# Designing a minibinder against Sec31B

An arginine sits in a loop of protein transport protein Sec31B, between a leucine and a phenylalanine, offering both a positive charge and a long stem to pack against. That loop and the neighbouring strands and loops form the target site for an 88-residue minibinder. All structures and binding effects here are computed, not measured.

Target sequence: MTPGSKSQQPLEDIKALSWNRQVQHILSSAHPSGKAVVWDLRKNEPIIKVSDHSNRMHCSGLAWHPDVATQLVLCSEDDHLPVIQLWDLRFASSPLKVLESHSRGILSVSWSQADAELLLSSAKDNQILCWNLGSSEVVYKLPTLSSWCFDVQWCPRDPLVFSAASFDGWINLYSVMGRSWEVQQMRQADKV

Starting binder: MKVRKSLKELDKIYEKFKDDFEPDFISEYKKILKEEFDVDDDDDLFVEFEIPDDYDDEEEVERIVLRILYLAKKSLSVEELKKFVVKR

In silico complex, binder last:
């Protein structure tokens, strides 16, 4: 590995970056080669690389655990391996969990800051899923969308709200009220 | 590969790389663990990690261990500390 991977000109298209929630100088990057690299920016050096030995995973997104500084999730954009993997750097020889339910490549993941058991994912199967990470189960499945949702995010100020951006030009806001979903829809101000 | 180090061995490893870390990092970590497990002897507690087989340089592995311990210490959850600590 060269120092240039995080410098002036990256050698490959980095798909995602995620800052560690507990240690502000720790950053992870998702690489098309299927690797995630964890960096210590004080030293400008990689700490460790996490990779799927199958070499089929195209890592498209990642998110760190809100409280446990050694844990992160990775997701695969590969239509033939549409999985989410939970990793812990203390046990970095294999993933702790593999979440399988999406039928096509995953585009986005978001880890709840308010409830560390909750993870959102969106994929090319037009699905947004909410997972309970402890049980490895899908606890909510939103109605099938008409288009891909390329970005899901928990709201940083309201733990019951998340946003979903779709290629159809709409942004949907979802509010969880108990165990039901409330949907608000807004048109992007400047549609193309 | 499994990597197991006693708290005494961690002292030796820390001395190799101490310029890379905050002063007292290891001593504070050992204090937390010894209190939690009610142990006085550094040879009676071990940290145990699994590191990818791709890393075969011992000093690189030792540096990885210290950096992962640093992340684990910053989490500060006793429940999480118990997950990779082994008592003799």
């Amino acid at each position: 590995m060269t120092p240039g991977s995080k410098s002036q000109q990256p050698l490959e298209d980095i798909k995602a970056l995620s800052w560690n929630r507990q240690v502000q100088h720790i950053l992870s990057s998702a690489h098309p080669s299927g690797k995630a690299v964890v960096w210590d920016l004080r030293k400008n050096e990689p700490i460790i690389k996490v990779s799927d030995h199958s070499n089929r995973m195209h890592c498209s997104g990642l998110a760190w655990h809100p409280d446990v500084a050694t844990q992160l999730v990775l997701c695969s954009e590969d239509d033939h391996l549409p999985v989410i993997q939970l990793w812990d750097l203390r046990f970095a020889s294999s993933p702790l969990k593999v979440l399988e339910s999406h039928s096509r490549g995953i585009l986005s993941v978001s880890w709840s800051q308010a409830d560390a058991e909750l993870l959102l994912s969106s994929a090319k199967d037009n699905q947004i899923l909410c997972w309970n990470l402890g049980s490895s189960e899908v606890v909510y499945k939103l109605p099938t969308l008409s288009s891909w949702c390329f970005d899901v995010q928990w709201c940083p100020r309201d733990p019951l709200v998340f946003s979903a951006a779709s290629f159809d030009g709409w942004i949907n806001l979802y509010s969880v009220m108990g165990r039901s979903w409330e949907v608000q829809q807004m048109r992007q101000a400047d549609k193309v | 590969m499994k990597v197991r180090k006693s708290l005494k061995e961690l002292d030796k490893i820390y001395e190799k790389f101490k310029d890379d870390f905050e002063p007292d990092f290891i001593s504070e970590y050992k204090k937390i663990l010894k209190e939690e497990f009610d142990v006085d002897d550094d040879d009676d507690l071990f940290v145990e990690f699994e590191i990818p087989d791709d890393y075969d340089d011992e000093e690189e592995v030792e540096r990885i261990v210290l950096r992962i311990l640093y992340l684990a210490k910053k989490s500060l959850s006793v429940e999480e500390l118990k997950k990779f600590v082994v008592k003799r």

Each candidate adds mutations to the baseline, the best binder so far, and is compared with it.

## 1. Y55T and E80D

What happens when a loop tyrosine and a helix 4 glutamate both shrink? Predicted affinity is far lower. Binder Tyr55 packs on target Ile48 and hydrogen-bonds to the backbone of target Lys49, whereas threonine makes no steady contact. Asp80 keeps the backbone hydrogen bond to target Arg90 but loses the salt bridge and the packing on target Val68. Both replacements may simply be too short.

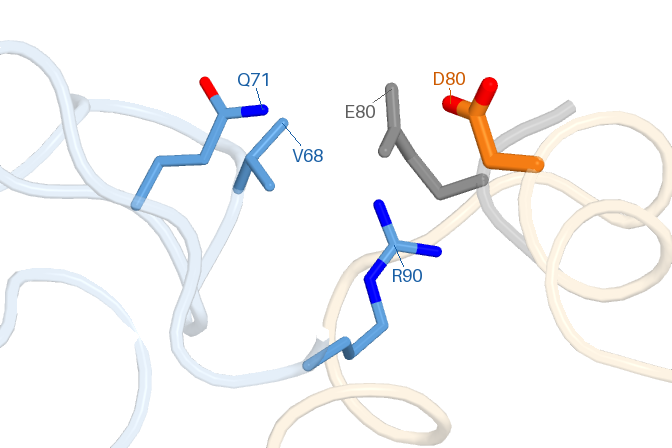
E80D near target Val68, Gln71 and Arg90, with the old side chain gray, the new one orange and target residues blue. Throughout, dashed lines are the polar contacts of just the one model drawn; the text goes by what most predictions agree on, which may be fewer bonds.

## 2. Y55F and Y70M

Can phenylalanine and methionine replace two tyrosines? The candidate is much less likely to bind, by the model, and has no reliable pose. Phe55 lacks the hydroxyl that could bond to the backbone of target Lys49. Binder Tyr70, in helix 3, only grazes target Val23, His25 and Arg42, but its replacement may also contribute.

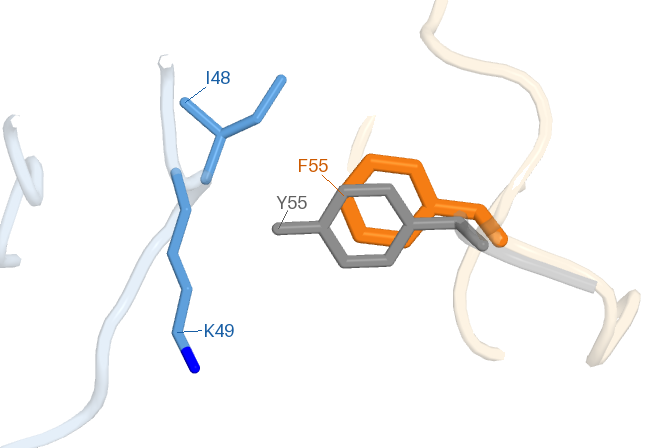
Y55F, overlaid on the earlier pose, beside target Ile48 and Lys49.

## 3. R67A and I68F

How does helix 3 respond when one residue shrinks and its neighbour grows? The predicted effect is strongly negative, leaving the binder's placement uncertain. Alanine cannot reproduce Arg67's salt bridge with target Glu45 and offers little to target Ile47. Phenylalanine may crowd the spot where Ile68 rests on target Leu89 and Arg90.

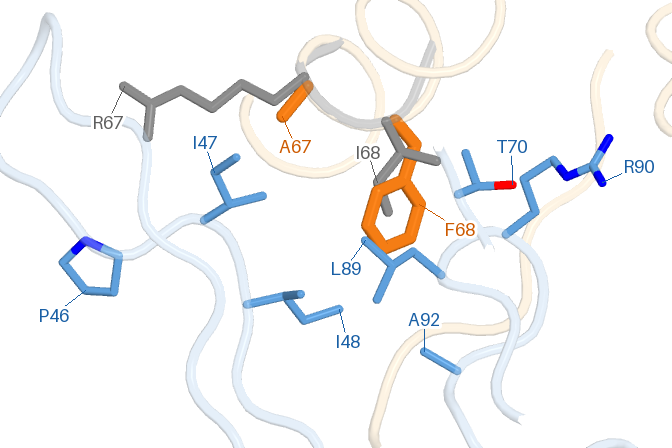
R67A and I68F, overlaid on the earlier pose, near target Ile47, Ile48, Leu89 and Arg90.

## 4. E50L and L81Q

What if strand 2 gains a leucine while helix 4 loses one? The pair is predicted to be very damaging, and no dependable complex emerges. Binder Glu50 pairs its backbone with target Arg90 and Ala92, packs on target Phe91 and hydrogen-bonds to target Ser93. Leu81 has no steady target contact, so glutamine there might disturb the binder's own packing.

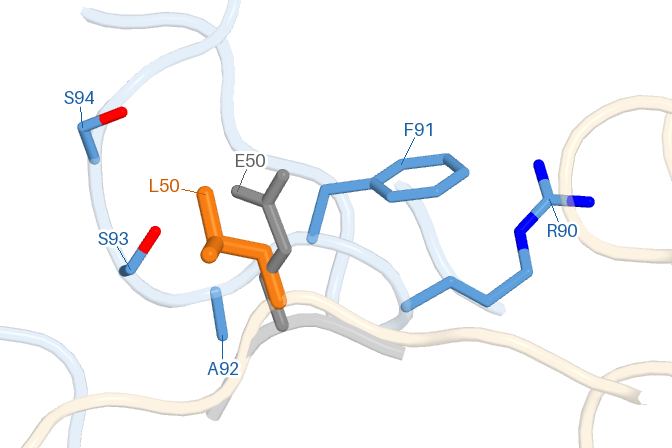
E50L, overlaid on the earlier pose, along target Arg90 to Ser94.

## 5. E50D and L71Q

Do a shorter acid in strand 2 and an amide in helix 3 suit the site? The candidate is predicted to bind far more weakly, with no trustworthy pose. Aspartate keeps Glu50's charge but has less reach. Polar glutamine may be a poor substitute for Leu71 against the hydrophobic target residues Val23 and Ile26.

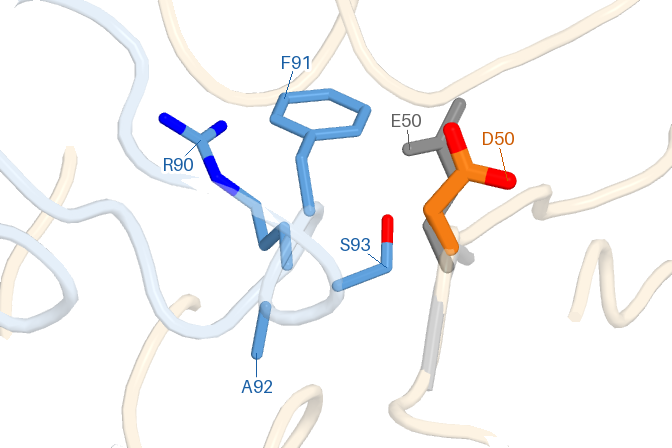
E50D, overlaid on the earlier pose, along target Arg90 to Ser93.

## 6. F49E and I51L

How do mutations on either side of binder position 50 fare? Predicted affinity falls sharply, and the model cannot place the binder with confidence. Phe49 packs on target Arg90, while Ile51 just brushes target Ser93. Exchanging a ring for a charge is the likelier cause, although the two effects are not separated.

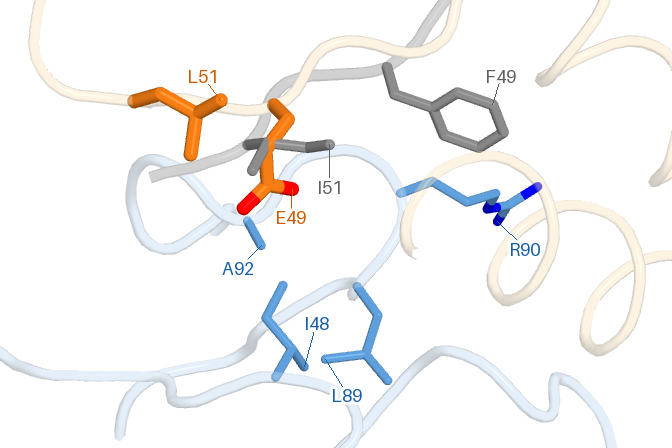
F49E and I51L, overlaid on the earlier pose, near target Ile48, Leu89, Arg90 and Ala92.

## 7. E50R and I64L

What follows from a charge reversal in strand 2 and a leucine in helix 3? The candidate is predicted to bind more tightly and becomes the baseline. Arg50 loses the hydrogen bond to target Ser93 but retains the backbone pairing and the packing on target Phe91. Leu64 packs on target Ile47 and Ile48, which Ile64 hardly reaches. Binder Ser75 also gains a hydrogen bond to the backbone of target Asp67. Either mutation could account for the gain.

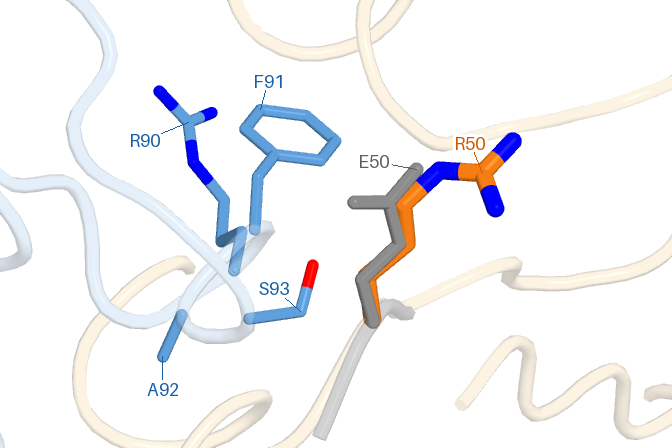
E50R beside target Arg90, Phe91, Ala92 and Ser93.

## 8. P52L and A72N

Is there room for larger residues in the loop and helix 3? By the model, binding is much less likely, and no convincing pose is found. Binder Pro52 lies against target Ile48 and Ala92, and binder Ala72 against target Arg90. Losing proline's rigidity may loosen the loop, though asparagine could also fit poorly.

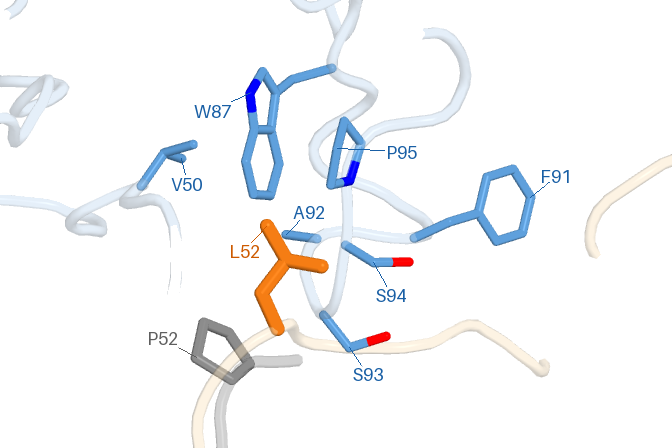
P52L, overlaid on the earlier pose, near target Val50, Trp87 and Phe91 to Pro95.

## 9. D19E

Does lengthening an acid in helix 1 matter? Predicted affinity is essentially unchanged, so the baseline stays. Both aspartate and glutamate only skim target Lys43, which suggests a peripheral position.

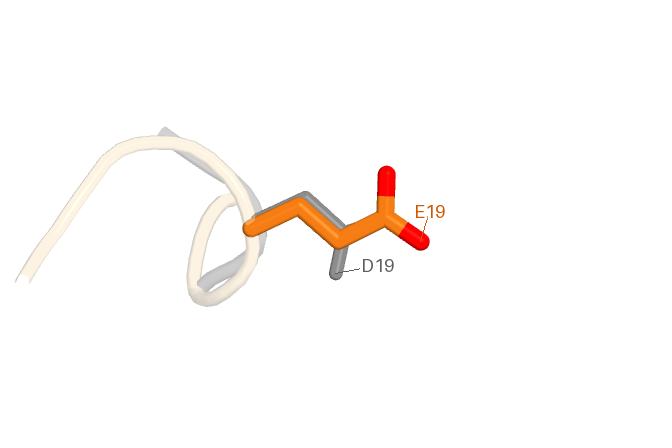
D19E, with no target residue close enough to be drawn.

## 10. R67Y

Can tyrosine take over from arginine in helix 3? The mutation is predicted to be advantageous and is carried forward. Arg67's salt bridge with target Glu45 gives way to a hydrogen bond and packing with target Asp40, while contact with target Ile47 persists. A ring tipped with a hydroxyl seems well suited to this partly hydrophobic, partly acidic patch.

Other contacts shift too. Binder Asp20 gains a backbone hydrogen bond to target Arg42, and binder Tyr70 settles on target Val23. Binder Leu71 trades target Ile26 for Ala69, and binder Glu80 leaves target Val68.

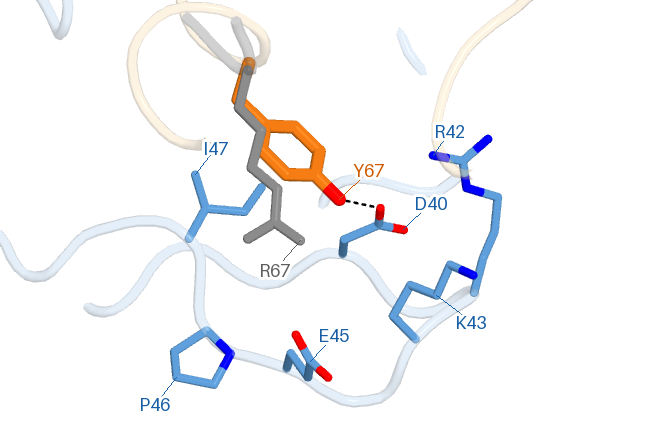
R67Y among target Asp40, Arg42, Glu45 and Ile47.

## 11. E48D and P52K

What do a shorter strand 2 acid and a loop lysine do? Predicted affinity is lower. Binder position 48 goes from no steady contact to a faint one with target Phe91. Lys52 hydrogen-bonds to the backbone of target Ser51 but gives up proline's packing on target Ile48 and Ala92, and binder Tyr55 also leaves that isoleucine. The new bond apparently fails to compensate.

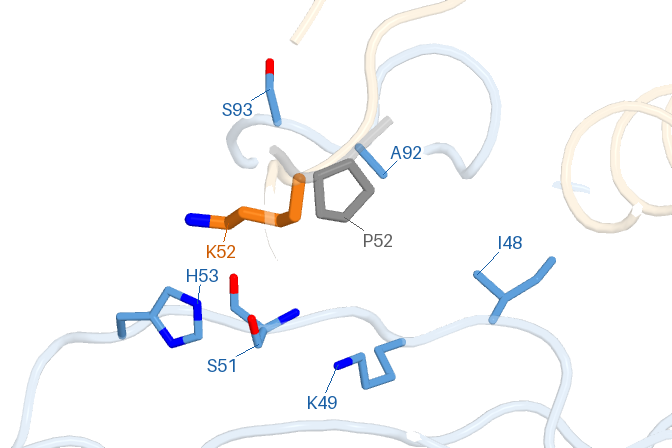
P52K near target Ile48, Ser51, His53 and Ala92.

## 12. L64I and A72D

What if helix 3 regains its isoleucine and acquires an acid? The predicted effect is positive, making this the new baseline. Either residue at position 64 packs on target Ile48. Ala72, by now only grazing target Thr70, becomes an aspartate that forms a salt bridge with target Arg90. That charge pair plausibly explains the gain, though it is not tested alone. Binder Glu80 returns to target Val68, while also nearing the like charge of target Asp88.

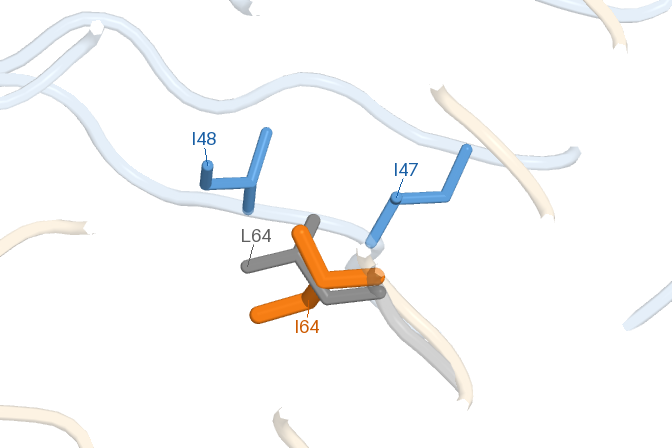
L64I beside target Ile47 and Ile48.

## 13. I51Q and I68V

Can glutamine and valine replace two isoleucines? They are predicted to be tolerated, with no clear gain, and are not kept. Val68 still packs on target Leu89 and Arg90. Gln51 adds a hydrogen bond to the backbone of that leucine, and binder Asp54 adds one to target His53. These may offset binder Tyr55 losing its contacts with target Ile48 and Lys49.

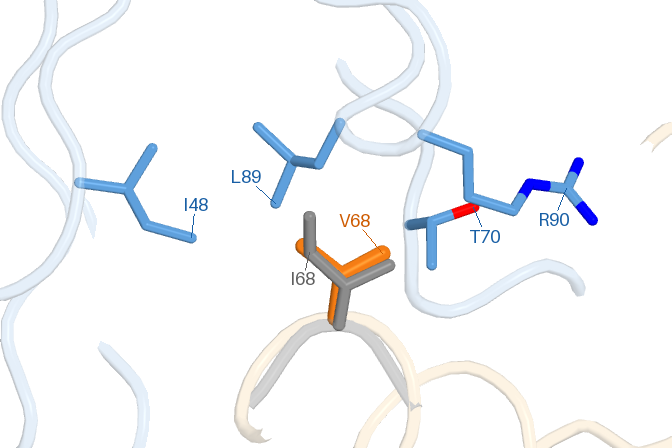
I68V near target Ile48, Thr70, Leu89 and Arg90.

## 14. I51G

What happens without a side chain at this strand 2 position? The candidate is predicted to bind more weakly. Like isoleucine, glycine scarcely meets the target, so the cost looks indirect. Binder Arg50 loses target Phe91 and binder Tyr55 loses target Ile48, although binder Tyr67 gains target Ile26. Glycine's flexibility may unsettle the strand and the following loop.

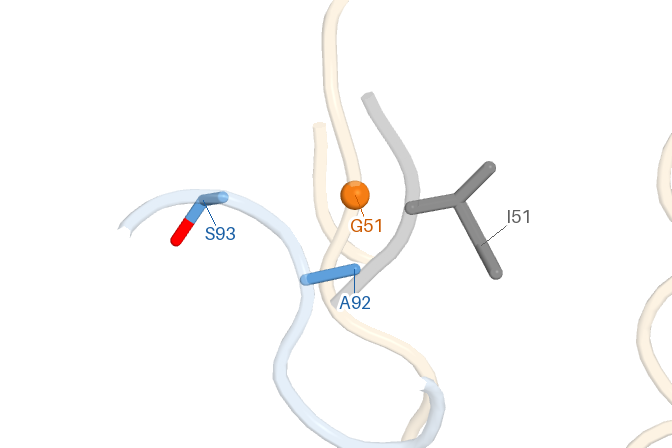
I51G beside target Ala92 and Ser93.

## 15. R50L and F84L

How do leucines fare in strand 2 and helix 4? The predicted effect is about neutral, and the baseline stands. Leu50 preserves the backbone pairing and the contact with target Phe91, and Leu84 covers target Arg90 and Phe91 as phenylalanine does. Binder Asp72 gains packing on that arginine as binder Phe49 loses it. Leucine's acceptability at position 50 casts suspicion on L81Q in candidate 4, although the baselines differ.

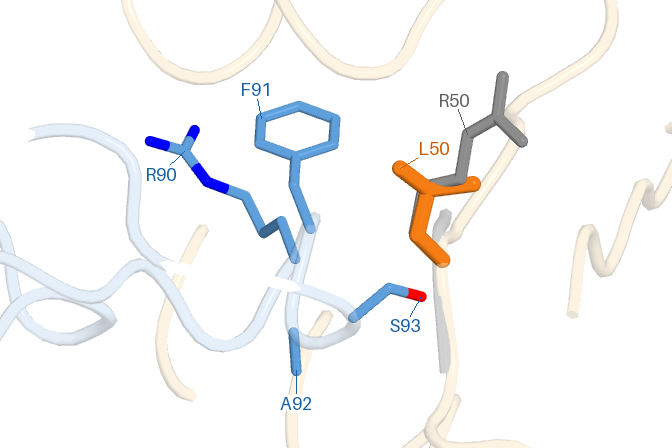
R50L along target Arg90 to Ser93.

## 16. M1Q and Y70H

What comes of glutamine at the binder's first position and histidine in helix 3? Predicted affinity is much lower, and the pose is unresolved. Met1 only brushes target Ser93, while Tyr70 packs on target Val23. The smaller, more polar histidine may cover that valine poorly, but such modest contacts do not fully explain so large a drop.

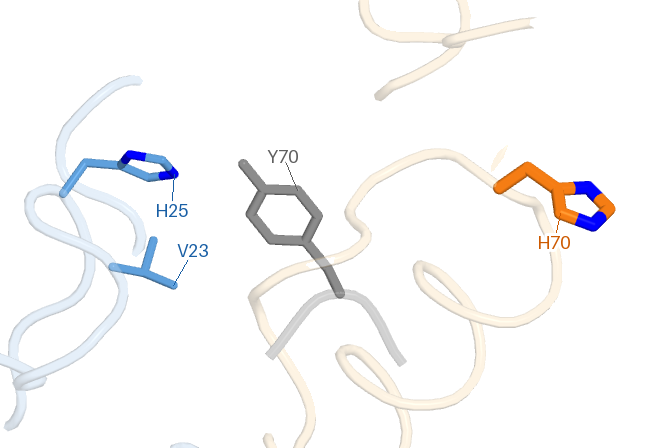
Y70H, overlaid on the earlier pose, near target Val23 and His25.

## 17. F49Y and Y55W

Do larger aromatics suit strand 2 and the loop? The candidate is less likely to bind, by the model, and is set aside. Tyr49 still packs on target Arg90, but Trp55 loses target Ile48 and Lys49 and merely grazes target Ile47. Binder Asp72 gains packing on the arginine, while binder Lys83 leaves both that like charge and target Phe91. Poor fit of the tryptophan is a plausible cause.

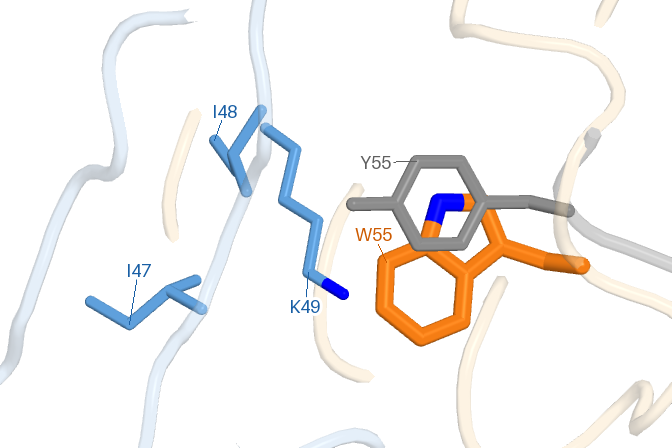
Y55W near target Ile47, Ile48 and Lys49.

## What the predictions favor

The best design is candidate 12, which differs from the start by E50R, R67Y and A72D. It is predicted to bind far more tightly than the starting binder, with a confidently modelled interface.

Final binder: MKVRKSLKELDKIYEKFKDDFEPDFISEYKKILKEEFDVDDDDDLFVEFRIPDDYDDEEEVERIVLYILYLDKKSLSVEELKKFVVKR

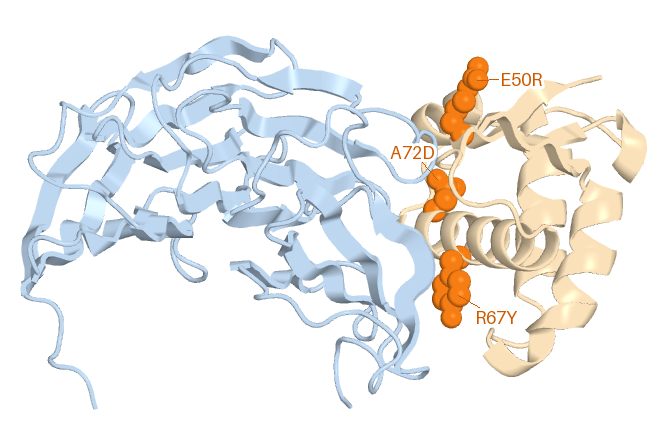
The final complex, with the target pale blue, the binder pale orange and side chains that differ from the start as orange spheres.

The predictions favor surrounding target Arg90 with acids, binder Asp72 and Glu80, and with hydrophobic side chains at binder positions 49, 68 and 84. Valine is tolerated at 68 and leucine at 84. Binder position 50 pairs with the target loop through its backbone and accepts arginine or leucine, while position 51 fares better with a side chain than with glycine.

On the target's strands, the model favors binder Tyr67 against Asp40 and Ile47, with binder Ile64 and Tyr55 on Ile48. Binder Pro52 rests on target Ala92, and binder Tyr70 and Leu71 cover target Val23.

The changes to avoid are replacing Pro52, Tyr55 or Tyr70, shortening Glu80, stripping position 67 to alanine, enlarging Ile68, and making positions 49, 71 or 81 charged or strongly polar. These warnings come from paired mutations, so each remains an inference.